# Pairing with a strand and covering a helix on a DUF1257 protein

An exposed β-strand beside a helix poses two chemical problems at once. The strand offers backbone hydrogen bonds, which demand a precisely aligned partner, while the helix offers oily and aromatic side chains with acidic groups nearby. A binder has to cover the oily surface and accommodate the charges without pulling its own backbone out of line.

Our target is a DUF1257 domain-containing protein from Pseudomonas, possibly just one domain of it. All structures here are computed, and each verdict on binding is a prediction drawn from the modeled interface, with nothing measured.

Target sequence: MSHIVKGQVTVAYSDAVVFKTALAELGIVLTNERLYRVMVGYTTERYDLVLQHPERPQFRLGFNLEDGRYMPYQEHYGDVGEWTRRVSAELADMYLAQHYAAALRAENYQVEIRRENGHLEVIAEEAVW

Starting minibinder: MEDEVEVEPALLRDGGSPVEVYATVPPEDLREFLREFRRAARGAIILFIRVSIRRRRSRRRRR

Predicted starting complex, target first:
């Protein structure tokens, strides 16, 4: 019935600083923590990083560092599974946005990330001083 | 991969209209791209850059 499954990713989460920054935009970031299995309870396994829903502590998305990339592990069933699928899509977009933002900040731009027309935009302006 | 990322650097010139330059650049290549662009666009100033994160599969033709 309920299982923690390894998720598929469309973006390689290889930059740990960028990845943790992206997670922090979406929820509470925990280290070495458990996931929650619907109708079973918290796992015995711990994951390198865990994204916890800001208001629902049982809503968790886990990540292990494997071959230089953070790989997702997630509950599939119920409202937890629905949230993990939705937040996984948001995380992929946020990771890319934060990666571009970091690159632009390294080039001395002032950078803002905005949501526009259902997608993220990274806006960089040259520092005026 | 089927991900599409659109980068739209804009150049503002003293007394002129902004010029929009379109390119598709992965984030790991962006710094090198900008340095090469600045070198080639001698005398121009890049005042702002907009990166649109788009993951739709539909393909649109530009005008």
């Amino acid at each position: 019935m309920s299982h923690i499954v390894k998720g598929q990713v469309t973006v390689a989460y290889s930059d740990a600083v960028v990845f943790k920054t992206a997670l922090a935009e979406l929820g509470i970031v925990l280290t070495n923590e458990r996931l929650y299995r619907v109708m079973v309870g918290y796992t015995t396994e711990r994951y390198d990083l865990v994204l916890q829903h800001p208001e629902r502590p049982q809503f968790r998305l886990g990540f292990n560092l494997e071959d230089g990339r953070y790989m997702p592990y997630q509950e599939h069933y119920g409202d937890v599974g629905e949230w993990t699928r939705r937040v996984s899509a948001e995380l992929a977009d946020m990771y890319l946005a934060q990666h571009y933002a970091a690159a632009l900040r390294a080039e001395n731009y002032q950078v803002e990330i905005r949501r526009e027309n259902g997608h993220l935009e990274v806006i960089a302006e040259e520092a005026v001083w | 991969m089927e991900d599409e990322v659109e980068v739209e650097p804009a150049l503002l010139r003293d007394g002129g209209s902004p010029v929009e330059v379109y390119a598709t650049v992965p984030p790991e290549d962006l710094r090198e791209f900008l340095r090469e662009f600045r070198r080639a666009a001698r005398g121009a100033i890049i005042l702002f850059i907009r990166v649109s994160i788009r993951r739709r599969r539909s393909r649109r033709r530009r005008r």

Residues numbered above 63 belong to the target, and lower numbers belong to the binder unless stated otherwise. The binder's third strand and the following loop run along the target from Glu126 to Leu120, while its first helix lies against the target helix bearing Tyr100 and Glu107. Each mutant is built from the running best, initially this starting design.

## The paired strand and its ends

The first mutant is Pro27Thr + Ile53Met. Pro27, in the binder's helix, rests on His99 and Tyr100. Ile53, in the loop, sits in a pocket formed by Asp93, Leu96, Ala97, Tyr100 and Leu120, and makes a backbone hydrogen bond with Leu120. As a result of these mutations, predicted affinity falls sharply, and the model finds no reliable placement for the binder. Losing proline's rigidity or isoleucine's branched shape could each be responsible.

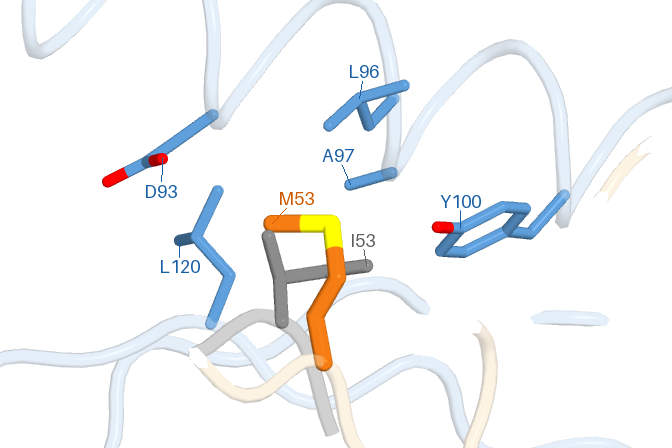
Ile53Met beside Asp93, Leu96, Ala97, Tyr100 and Leu120, with the old side chain in gray, the new one in orange and target residues in blue. Here and below, any dashes link polar atoms that lie close in one sampled model; the description keeps to bonds found in a majority of the models.

Ile49Met changes a strand residue that lies against Leu104 and Tyr109 and pairs its backbone with Ala124. Modeling suggests that the binder loses affinity, and its position becomes uncertain. Methionine is also hydrophobic, so the problem is probably shape: it lacks the branch near the backbone that suits isoleucine to a β-strand.

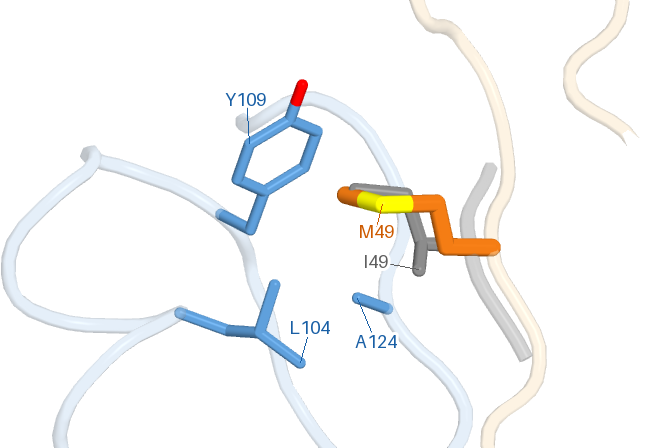
Ile49Met with the target's Leu104, Tyr109 and Ala124.

Next is Ile45Arg, at the start of the same strand, where isoleucine only grazes Glu126. The predicted effect on the binder's hold is a tighter grip. Arg45 forms a salt bridge with Glu126, and replacing an oily group with a complementary charge likely explains the gain. This mutant becomes the running best.

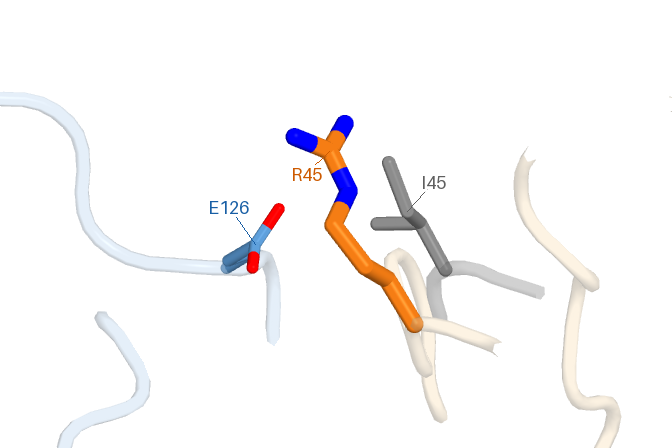
Ile45Arg beside the target's Glu126.

Ser52Thr + Ile53Val alters the serine that hydrogen-bonds to Glu121 and the isoleucine in the pocket. When the pair is introduced, predicted binding holds steady. Thr52 trades its hydrogen bond for contact with His119, which Arg54 stops touching. Val53 loses Tyr100 but keeps the rest of the pocket and the backbone bond, so a smaller branched residue seems to fit. Neither mutation is carried forward from this mutant.

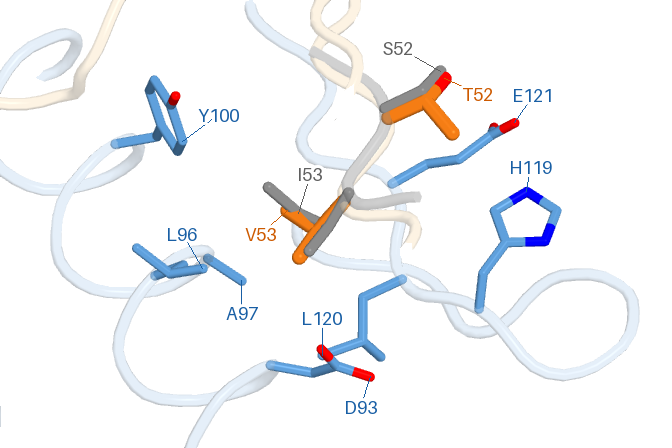
Ser52Thr + Ile53Val among Asp93, Leu96, Ala97, Tyr100, His119, Leu120 and Glu121.

Arg50Gln + Ile53Lys + Arg54Met changes the pocket residue and the arginines that lie on Glu121 and Ile123 (Arg50) and on His119 (Arg54). So here's the forecast for this mutant: it binds much worse. No dependable complex emerges. Lysine would put a charge into a largely oily pocket, though removing positive charges beside an acidic surface may matter too.

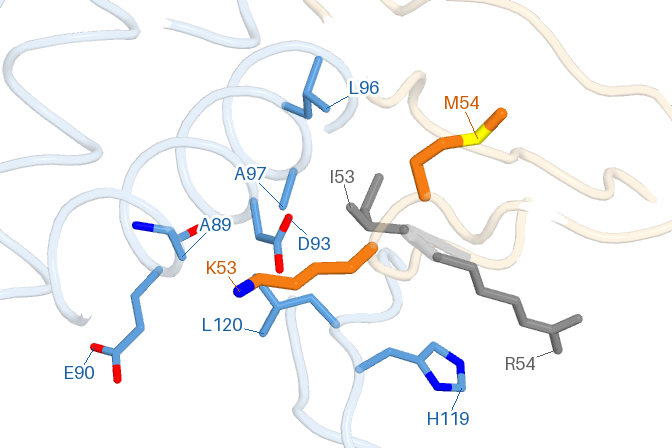
Ile53Lys and Arg54Met, laid onto the earlier design's pose, near Asp93, Leu96, Ala97, His119 and Leu120.

## Charges and exposed side chains along the rim

In the binder's helix, Arg38 forms a salt bridge with Glu107 and a hydrogen bond with Tyr109, while on the strand Arg50 lies across Glu121 and Ile123. Built from the running best, Arg38Leu + Arg50Thr is predicted to be by far the weaker binder. Its docking is unresolved. Neither replacement can offer a charge to the nearby glutamates, a plausible cause that cannot be assigned to one position.

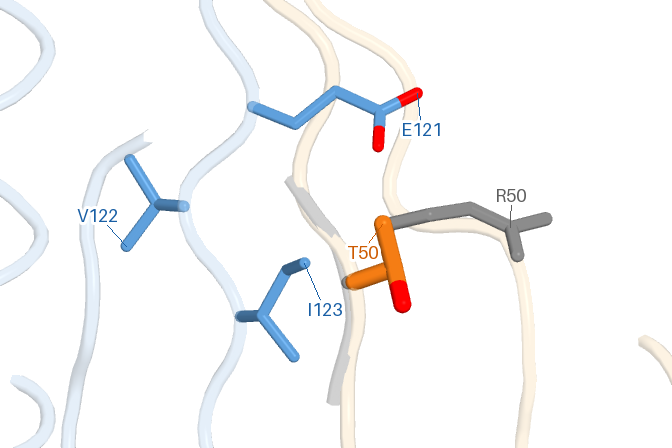
Arg50Thr opposite the target's Glu121, Val122 and Ile123.

Arg54Asp reverses the charge of the loop residue resting on His119. As a result, computed affinity decreases. Asp54 still touches His119, so the contacts alone do not explain the loss. A negative charge may be unwelcome in a loop that passes Asp93 and Glu121.

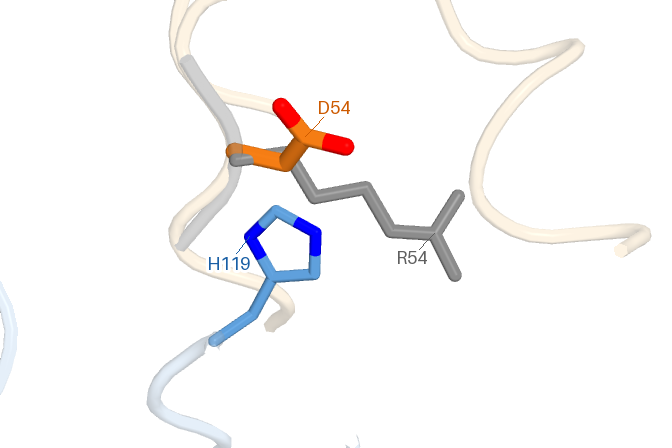
Arg54Asp next to the target's His119.

Leu47Arg replaces a strand residue that both leans on Glu126 and pairs with its backbone. Modeling suggests that the binder retains its affinity. The backbone bond survives, but the side-chain contact goes, no salt bridge appears, and Ser52 loses its bond to Glu121. Position 47 seems to contribute mainly through its backbone, and the running best is unchanged.

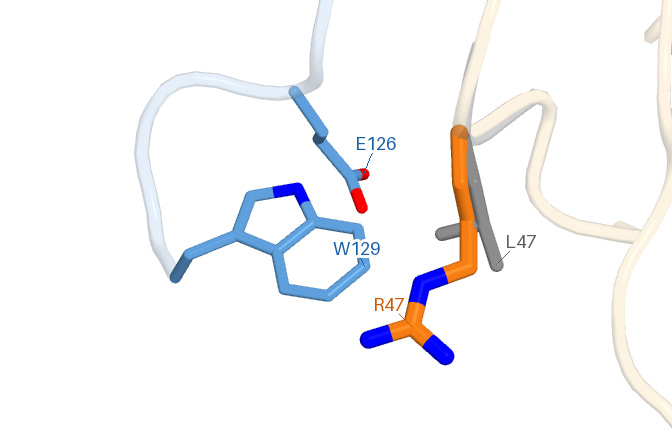
Leu47Arg near the target's Glu126 and Trp129.

Arg13Lys + Phe48Gln combines a loop position that has no lasting target contact with a phenylalanine lying on Ile123 and Glu125. The modeled hold is neither tighter nor looser. Lys13 also makes no stable contact, while Gln48 gives up Ile123 but stays against Glu125 and hydrogen-bonds to it. The polar bond may offset the lost packing. The pair is not kept.

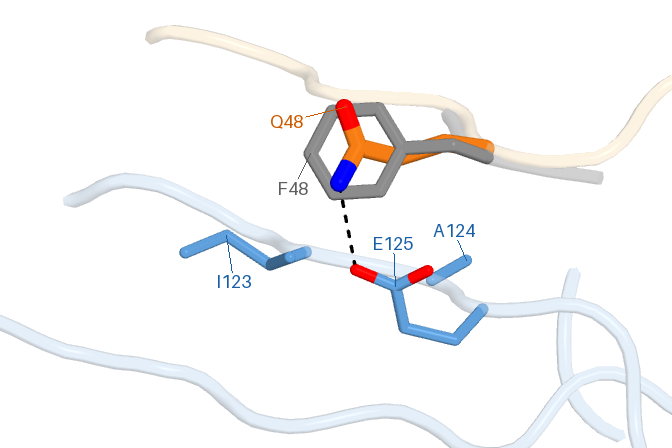
Phe48Gln across from Ile123, Ala124 and Glu125.

## Around Tyr100 and Leu104

In Val7Glu + Pro26Gly + Glu28Asn, the first-strand valine sits against Tyr100, the loop proline brushes it, and the helix glutamate just reaches His99. When these mutations are introduced, predicted binding declines. Glu7 and Asn28 hold no steady contact, and Gly26 only skims Leu96. Arg31 also loses Ala103, and Val51 its packing against Val122. Less oily cover for Tyr100 and a floppier loop could both contribute.

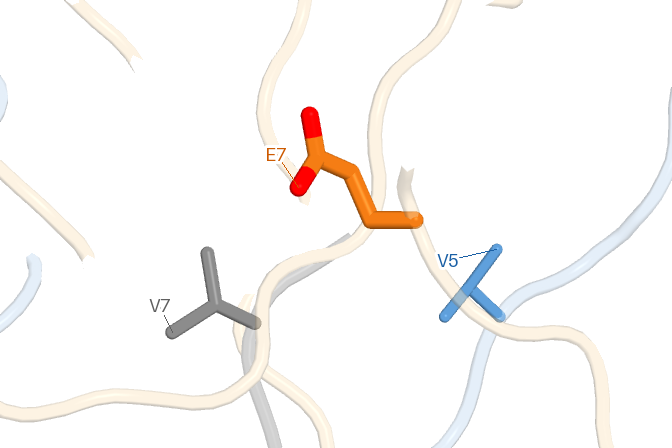
Val7Glu, with the old binder laid onto the new pose and the target's own Val5 drawn.

Pro26Tyr + Val51Tyr changes that proline along with the strand valine that touches Tyr100 and Val122 and pairs with the Val122 backbone. Here's the prediction for this mutant: it binds far worse. The model cannot settle on a pose. An aromatic ring at position 51 may crowd the strands apart, although the loop mutation could share the blame.

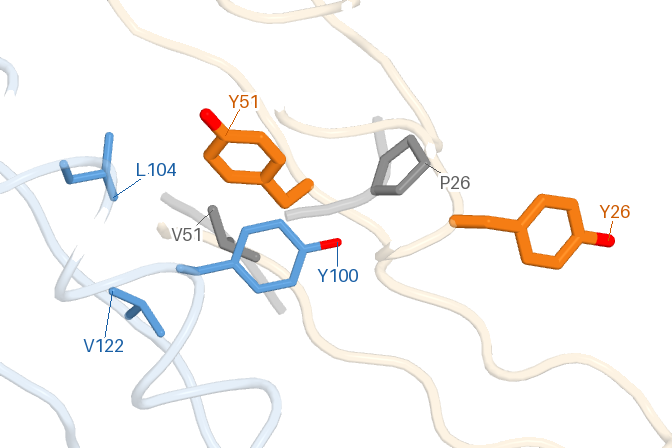
Pro26Tyr + Val51Tyr, laid onto the earlier design's pose, with Tyr100, Leu104 and Val122.

Ile49Val shortens the side chain facing Leu104 and Tyr109. Compared with the running best, this mutant is expected to be neither stronger nor weaker. Valine preserves that packing and the backbone bond with Ala124. Set beside the methionine result, this suggests that branching matters more than size here. Isoleucine stays.

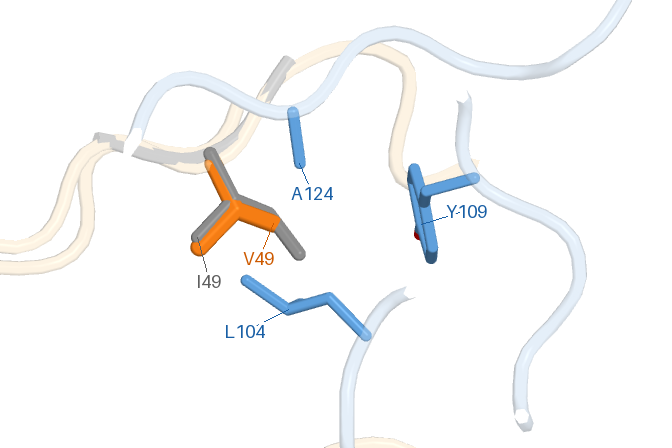
Ile49Val against Leu104, Tyr109 and Ala124.

Val5Thr + Arg38Met + Arg45Ala alters the first-strand valine, now resting on Leu96, and the arginines paired with Glu107 and Glu126. As a result, predicted affinity drops, and there is no trustworthy pose to inspect. Giving up these salt bridges together is a likely cause, though the threonine's effect cannot be separated.

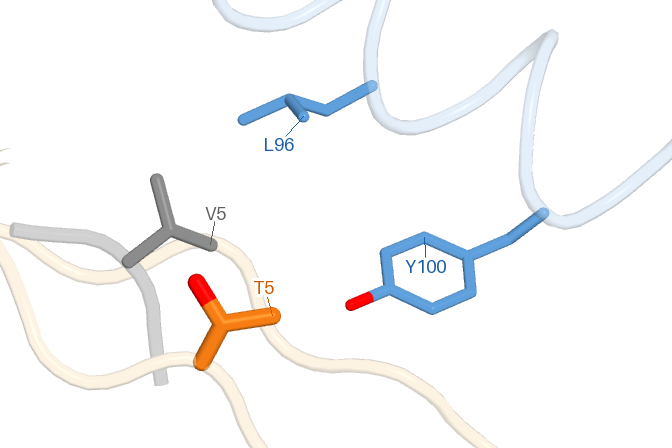
Val5Thr, laid onto the earlier design's pose, near Leu96 and Tyr100.

Val7Phe + Leu34Tyr + Arg54Asn replaces the valine on Tyr100, a helix leucine that lightly touches Leu104 and Glu107, and the arginine on His119. Modeling suggests that the binder loses a great deal of affinity, with no convincing placement. The added rings may be too bulky for the binder's core or the interface, and the loop loses a positive charge as well.

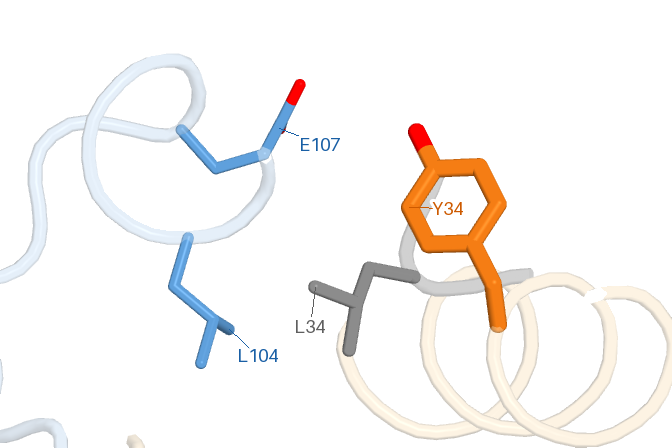
Leu34Tyr, laid onto the earlier design's pose, beside Leu104 and Glu107.

## The helix face and the loop pocket

Val5Asn + Pro9Val + Ile53Val changes the valine on Leu96, a first-strand proline with no steady target contact, and the pocket isoleucine. When these enter the running best, predicted binding improves. Asn5 lies against Tyr100, Val9 stays clear of the target, and Val53 keeps all of isoleucine's contacts.

Meanwhile, the Arg45 salt bridge disappears, as do the backbone bonds from Ile46 to Tyr109 and from Leu47 to Glu126, so the contacts do not readily explain the gain. Valine may suit the first strand better than proline, but no mutation is isolated. All three are carried forward.

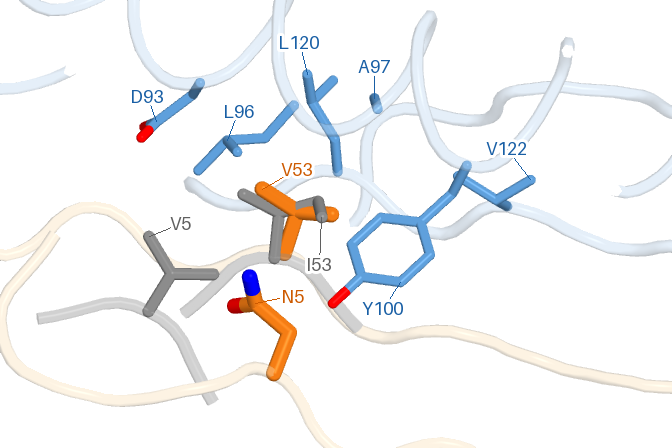
Val5Asn and Ile53Val with Asp93, Leu96, Ala97, Tyr100, Leu120 and Val122.

Arg45Ser + Arg54Val removes the arginines that now rest on Trp129 and His119, respectively. The predicted effect is a looser hold. Ser45 has no lasting contact, and Val54 hardly reaches His119. Short, neutral side chains probably lack both the reach and the charge that suit these sites.

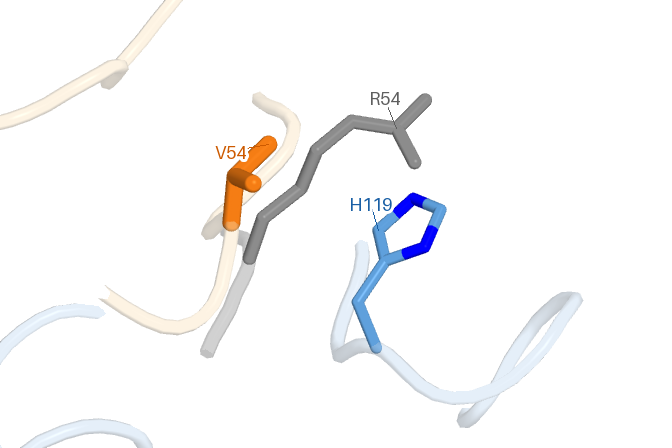
Arg54Val beside the target's His119.

Arg31Met + Ser58Arg changes a helix arginine that lies along Ala103, Ala106 and Glu107, forming a salt bridge with the last, and a loop serine with no stable contact. So here's the outlook for this mutant: it is predicted to bind better. The binder shifts, placing Met31 on Tyr100 and Ala103 and bringing Leu30 onto Tyr100. Pro27 moves its packing from His99 and Tyr100 to Leu96 and takes over Val25's backbone hydrogen bond to Tyr100.

Extra oily cover may outweigh the lost salt bridge. Arg58 makes no steady contact, but its charge could still help. Both mutations are kept.

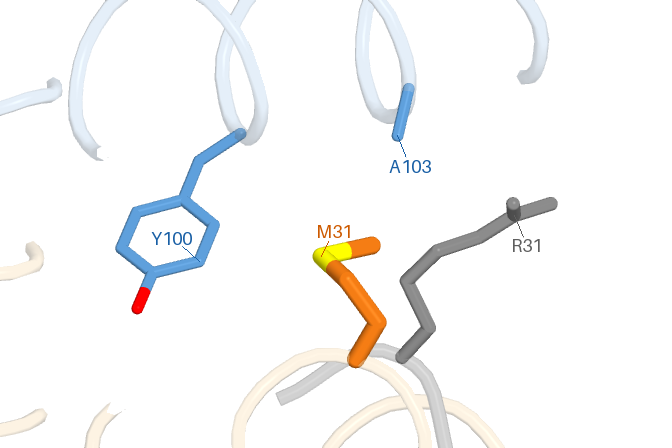
Arg31Met with Tyr100 and Ala103, the old binder laid onto the new pose.

## What this target wants

The overall best design carries Val5Asn + Pro9Val + Arg31Met + Ile45Arg + Ile53Val + Ser58Arg. It has a confidently modeled interface and is predicted to bind far better than the start.

Final sequence: MEDENEVEVALLRDGGSPVEVYATVPPEDLMEFLREFRRAARGARILFIRVSVRRRRRRRRRR

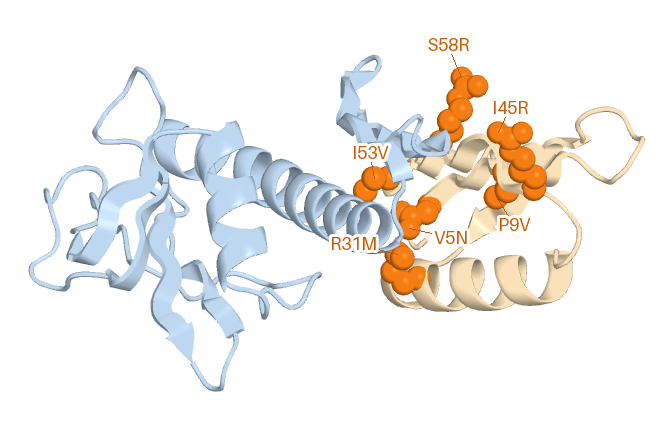
The final complex, with the target in pale blue, the binder in pale orange and side chains that differ from the start as orange spheres.

The predictions favor a strand whose positions 47, 49, 51 and 53 pair with the backbones of Glu126, Ala124, Val122 and Leu120. Compact, branched side chains suit the inward face: isoleucine or valine at 49 and 53, and valine at 51. The side chains at 47 and 48 appear more forgiving.

On the target helix, the models favor surrounding Tyr100, with oily contact from Leu30, Met31, Val51 and Val53 and hydrogen bonds from Asn5 and the Pro27 backbone. Around the rim they favor arginine. In the final model, Arg38 pairs with Glu107, Arg45 with Glu126 and Arg54 with Asp93, while Arg50 lies on Glu121. Not every salt bridge is needed, as position 31 shows.

The clearest things to avoid, on these predictions, are methionine at 49 and a negative charge at 54. Evidence from combined mutants also argues against long, unbranched residues at 53, aromatic rings at 7, 34 or 51, and stripping several arginines from the acidic rim at once.